# Minibinder designs against an Arcobacteraceae phage protein

The target was a phage protein from Arcobacteraceae, possibly a single domain of it.

Target sequence: MKKLFLIDIPNKTRERQIDSIKNDIRKYIKREKSKKLPIGFNSWFFDCKFGQTKEDAKDINFADVMKNVDLAQSENHPSFYLEIVAKAIFREKKLSNDANDDEILED

Starting binder: NPSEIEILEEQLRQVNKQSMAVQEEISEIEEQEHETKEQKKKKKNLERKRERLYNQGLRIYRRLRRLRREQQQ

Predicted structure:
Amino acid sequence: MKKLFLIDIPNKTRERQIDSIKNDIRKYIKREKSKKLPIGFNSWFFDCKFGQTKEDAKDINFADVMKNVDLAQSENHPSFYLEIVAKAIFREKKLSNDANDDEILED
Amino acid sequence: NPSEIEILEEQLRQVNKQSMAVQEEISEIEEQEHETKEQKKKKKNLERKRERLYNQGLRIYRRLRRLRREQQQ
């Protein structure tokens, strides 16, 4: 997702616009998390950028996405840019000595 | 054979890079409010390509796993 969101759309309240944007973000994240990972990876990581424009956008933590959306609302910005890109990563796990080793990457 | 392992590791990196590029193209189509007939066809072709790349990656990974085990002996 790489999108400039407008929050001053005619015929909608700012609250309804923000709620619609948050739902779009949740829908996007759920869809991306459900996708099959490439071989050698075990997790989805989301690279996020946030700013008033694409040119002003700075890296933010995925955990702070909704907080930054709320901040744009509270500061009465007419729009904001949000970028969320899914990247495959490998998170290290403790080695399992269990006979039922289900994870192909733990060798 | 470290050189064979290194070649296969690079091949796996390239396969995974292509897989993620294909995934990005699929995601761009899915973000559209309305998918055209041409976009639905393109998405189906991209999904088949993603499956081929996954299977190619799996073959490389299995070969790497065997070679690494043999190197430890």

Every structure and every effect on binding described here was computed rather than measured.

## Helix 1 beside target R31

Design 1 combined I26L, E30Y, E31G and Y61K. Its predicted binding outlook was strongly negative. The binder's E30 had formed salt bridges with target R31 and K35, its E31 had touched target M1 and Y28, and its Y61 had rested on target I39. The variant could not be placed reliably, and no single substitution could be blamed. The starting binder remained the incumbent.

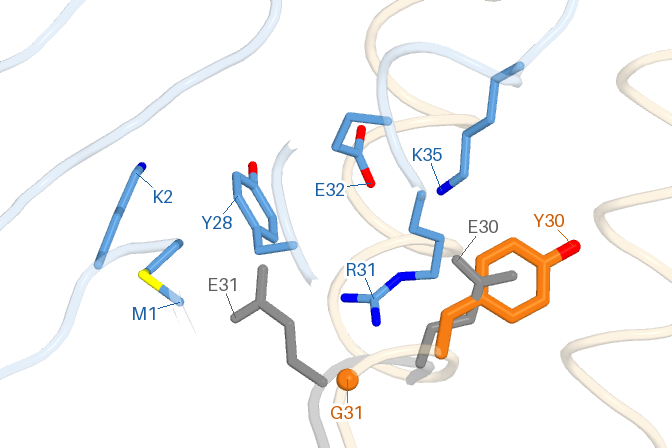
E30Y and E31G overlaid on the earlier pose near target M1, Y28, R31 and K35, with old side chains gray, new ones orange and target residues blue. Each close-up shows one of several predicted models, with close polar atoms joined by dashes; only those that persist from model to model count as bonds in the text.

Design 2 made one change, E31D, and the predicted hold on the target was tighter. The shorter acid gave up its contacts with target M1, stayed against Y28 and formed a salt bridge with R31. The binder's S27 also gained a backbone hydrogen bond to that arginine. Aspartate probably placed its charge better for this pairing, and design 2 became the incumbent.

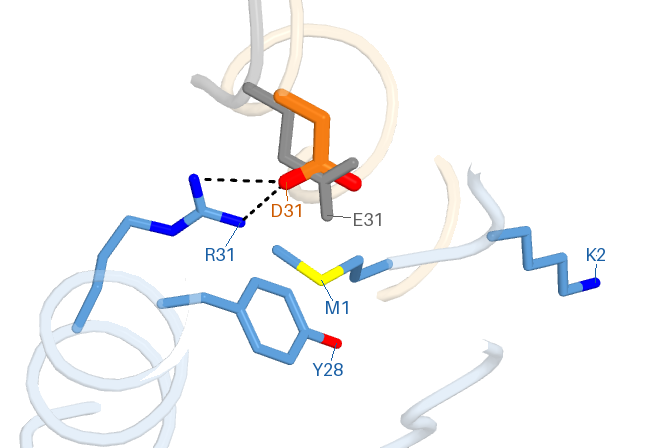
E31D with target M1, Y28 and R31.

Once I26L, S27A, E28R and E30Q were introduced in design 3, the binder was predicted to be much weaker. No dependable pose emerged. Alanine lacked the hydroxyl with which S27 had bonded to target E32 and K35, and glutamine lacked the charge of E30, while binder positions 26 and 28 had only grazed the target. Disruption of the polar network was a plausible cause.

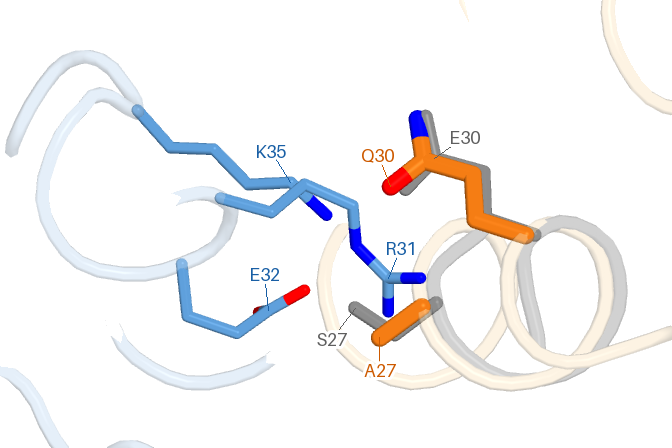
S27A and E30Q overlaid on the earlier pose beside target R31, E32 and K35.

## The target's K36–F41 loop and the helix before it

With Y54I, in design 4, predicted binding stayed about where it was. This helix 2 tyrosine had lain against target K36 and I39, whereas isoleucine reached only K36. The binder's R50 gained a hydrogen bond to the K36 backbone, and its S27 lost the one to target R31. These shifts may have cancelled out, and the ring appeared dispensable. Design 2 was kept.

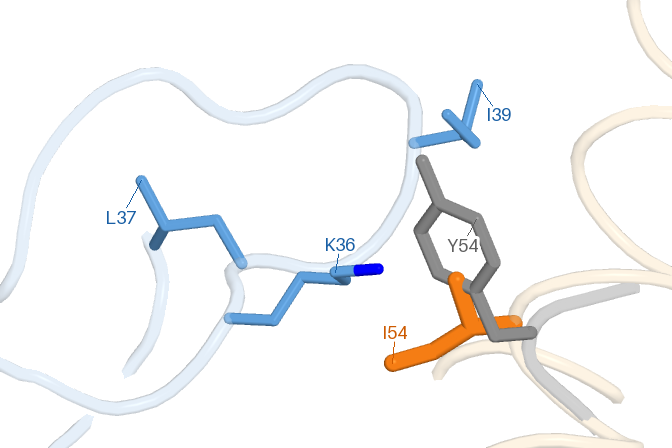
Y54I with target K36, L37 and I39.

For I26L, S27I, E30Y and Y54R, in design 5, the predicted outlook was far poorer, with no trustworthy pose. Binder positions 27 and 30 again lost their hydroxyl and charge, and arginine at 54 would have brought a positive charge near target K36. Any of these could have contributed.

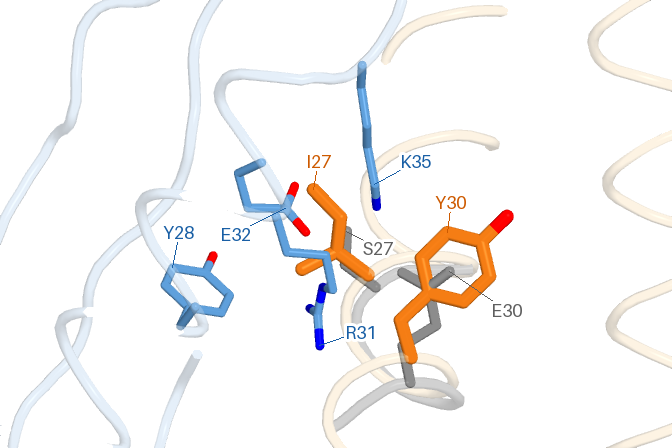
S27I and E30Y overlaid on the earlier pose near target Y28, R31, E32 and K35.

Design 6 changed N16I, I26T, Y54E and G57A, and the modelled hold was much looser. The binder's N16 had hydrogen-bonded to the backbone of target I39 and touched F41. An isoleucine side chain cannot make such a bond, and glutamate at 54 would have offered I39 little nonpolar surface. Without a reliable pose, both explanations remained conjecture.

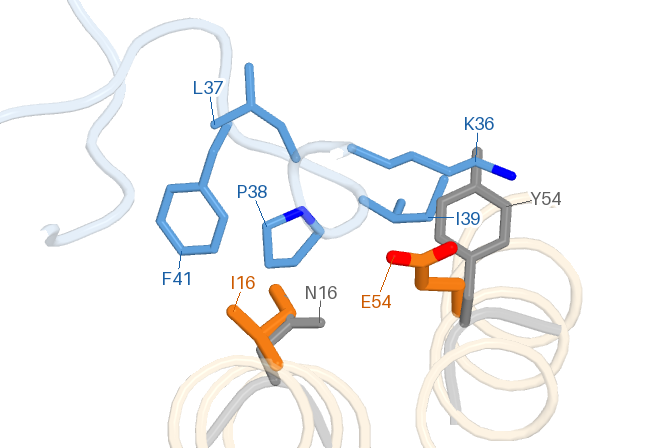
N16I and Y54E overlaid on the earlier pose along target K36, P38, I39 and F41.

Once E30D alone was introduced in design 7, the binder was expected to be far weaker, and it lost any well-defined placement. Aspartate kept the charge but was one methylene shorter. Glutamate had both lain against target R31 and paired with R31 and K35, so reach seemed important here. The same shortening that helped at binder position 31 was costly one residue away.

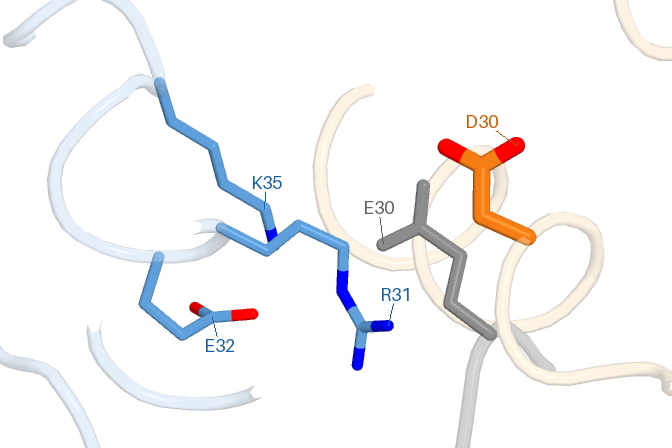
E30D with target R31, E32 and K35.

## The surface around target P38 and W44

With Q23F and Y54L, in design 8, predicted binding got better. The binder's Q23 had touched target K35 and W44, and phenylalanine extended this to E32 and A86. Leucine at 54 kept target K36 and exchanged I39 for P38. Elsewhere, binder L12 met target I39, while binder R50 and E51 engaged target K36 through a hydrogen bond and a salt bridge. Binder E24, D31 and L58 lost contacts with target K2, Y28 and I39, respectively. The ring's broader coverage was a plausible source of the gain, though neither substitution was tested alone. This became the incumbent.

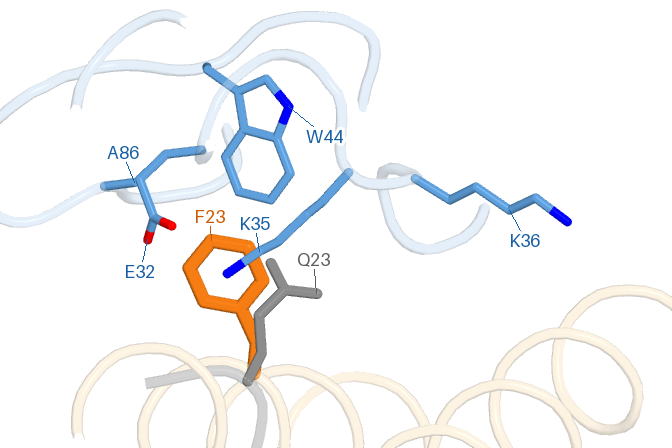
Q23F with target E32, K35, W44 and A86.

The computed outlook for L12Y, design 9, was sharply negative. The binder's leucine had rested on target I39, and with tyrosine no credible pose was found. The larger, more polar ring may have fitted poorly against the loop.

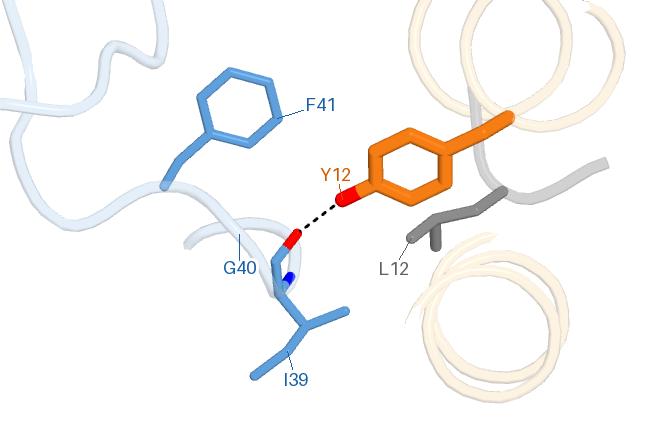
L12Y with target I39, G40 and F41.

Design 10 brought in S19F, E24H, E25Q and G57A, and the predicted hold was tighter. The binder's S19 had only brushed target P38, whereas phenylalanine covered both L37 and P38. Histidine at 24 hydrogen-bonded to the backbone of target A86, and position 25 still made no lasting contact. Alanine at 57 settled against target I39, which binder L54 and L58 also regained. Binder L12, N16 and R50 lost contacts with target I39, F41 and K36, respectively. Fuller nonpolar coverage of the loop probably helped, although the credit could not be divided. Design 10 took over as the incumbent.

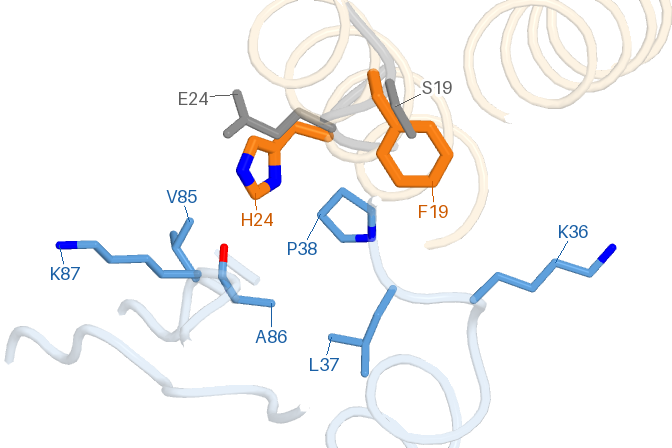
S19F and E24H with target L37, P38, A86 and K87.

Once F23M and D31K were introduced in design 11, the modelled binder was far weaker and had no convincing pose. Methionine removed the ring that had spanned target E32, K35, W44 and A86. Lysine put a positive charge where the binder had paired with target R31. Either could have accounted for the loss.

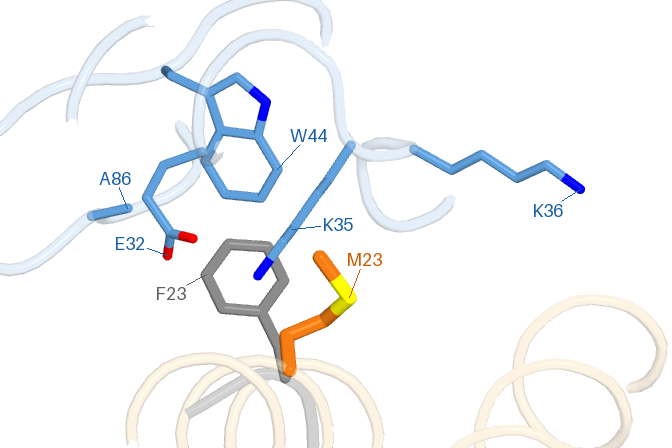
F23M overlaid on the earlier pose among target E32, K35, W44 and A86.

With F19V, M20F, E30H and Y61L, in design 12, predicted binding got much worse, and the pose was uncertain. Valine offered less surface to target L37 and P38, while a rigid ring replaced the flexible methionine that had fitted against target P38 and W44. The binder also lost the acid at 30 and the ring at 61, leaving several possible causes.

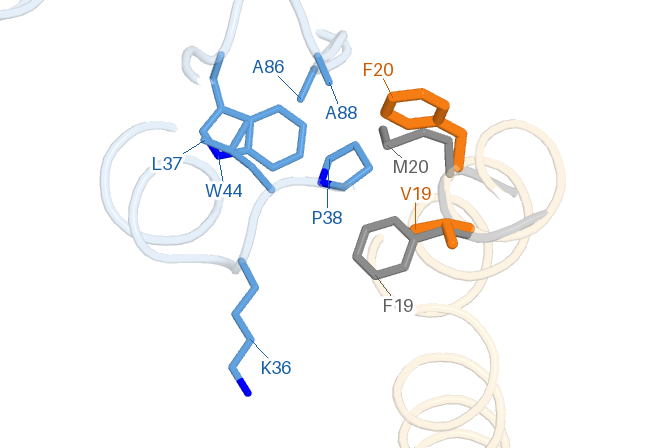
M20F and F19V overlaid on the earlier pose near target L37, P38 and W44.

The predicted outlook for F19M, design 13, was strongly negative. Methionine still touched target P38 but no longer L37, and binder N16 regained target F41. The flat ring apparently suited this stretch better than a flexible chain. Earlier incumbents had managed with serine here, however, so the lost contact did not fully explain the size of the drop.

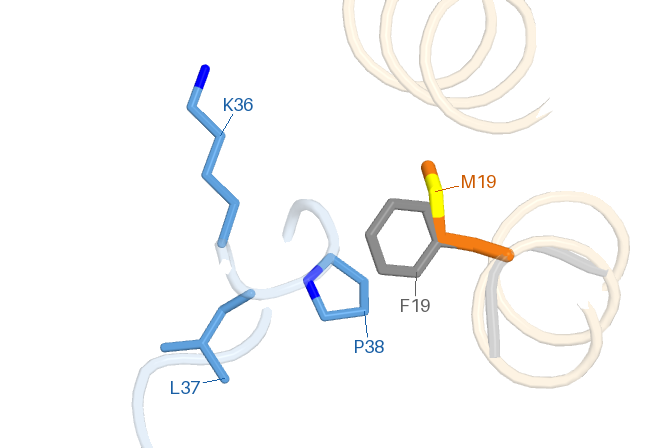
F19M with target K36, L37 and P38.

## Outlying positions and the polar patch

Design 14 changed N1S and Q39D, and the predicted hold was neither tighter nor looser. Neither binder position touched the target consistently, before or after. The loss of the backbone hydrogen bond from binder S27 to target R31 had no evident cost, and design 10 stayed in place.

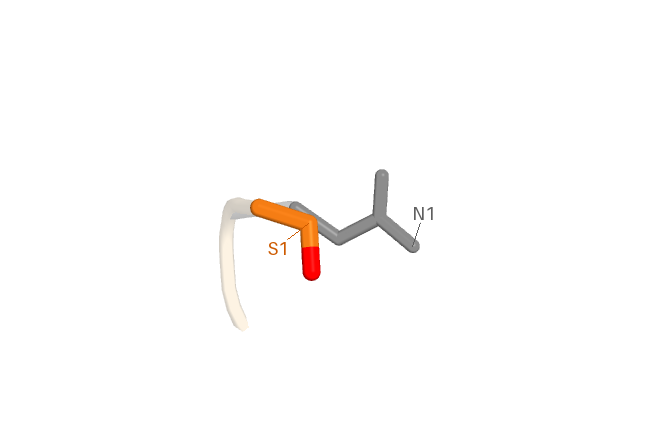
N1S, with no target residue near enough to be drawn.

Once E30Q, Q39D, Y61K and R65Q were introduced in design 15, predicted binding was about the same, and the incumbent was retained. Glutamine at 30 replaced the salt bridges to target R31 and K35 with hydrogen bonds, and it removed a like charge near target E32. Lysine at 61 still lay against target I39, presumably through its hydrocarbon stem, while binder positions 39 and 65 stayed out of contact. Set beside E30D, this suggested that length and hydrogen bonding mattered more than charge at 30. It also made E30Q and Y61K less likely culprits in designs 3 and 1, though the backgrounds differed.

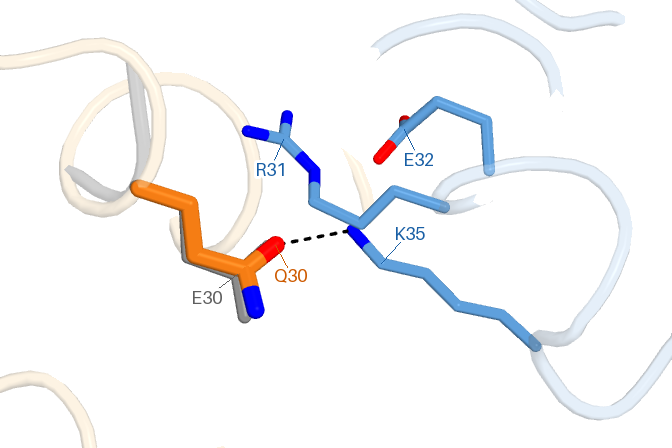
E30Q with target R31, E32 and K35.

With F19L, M20A, S27M and E30L, in design 16, expected binding got far worse, and no reliable pose remained. The substitutions reduced the binder's nonpolar surface facing target L37, P38 and W44. They also removed the polar groups facing target R31, E32 and K35, so two regions were disturbed at once.

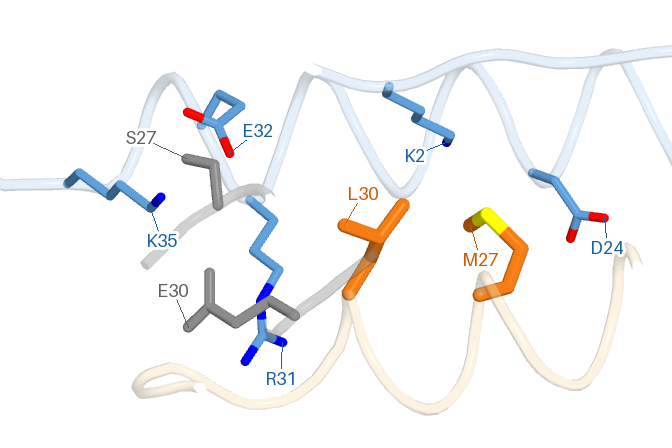
E30L and S27M overlaid on the earlier pose near target R31, E32 and K35.

## What the target wants

Design 10 was the best overall, carrying S19F, Q23F, E24H, E25Q, E31D, Y54L and G57A. It had a confidently modelled interface and was predicted to bind far better than the starting binder.

Final sequence: NPSEIEILEEQLRQVNKQFMAVFHQISEIEDQEHETKEQKKKKKNLERKRERLLNQALRIYRRLRRLRREQQQ

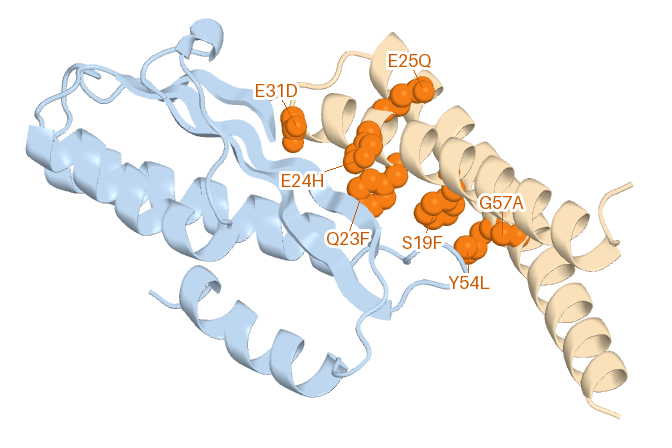
The whole final complex, with the target pale blue, the binder pale orange and side chains that differ from the start as orange spheres.

The predictions favored nonpolar coverage of target L37, P38, I39 and W44. On binder helix 1, this came from phenylalanines at 19 and 23 with M20 between them, and only the ring at 19 was tested on its own. On helix 2, L54, A57, L58 and Y61 gathered around target I39, with some latitude at 54 and 61. Binder N16 and H24 added hydrogen bonds to the target backbone, and binder E51 paired with target K36.

Against target R31, E32 and K35, the predictions favored polar side chains of the right length: serine at binder position 27, glutamate or glutamine at 30, and aspartate at 31. They argued most directly against aspartate at 30, methionine at 19 and tyrosine at 12. Nonpolar replacements at 27 or 30 and lysine at 31 also looked worth avoiding, although these were only seen alongside other substitutions.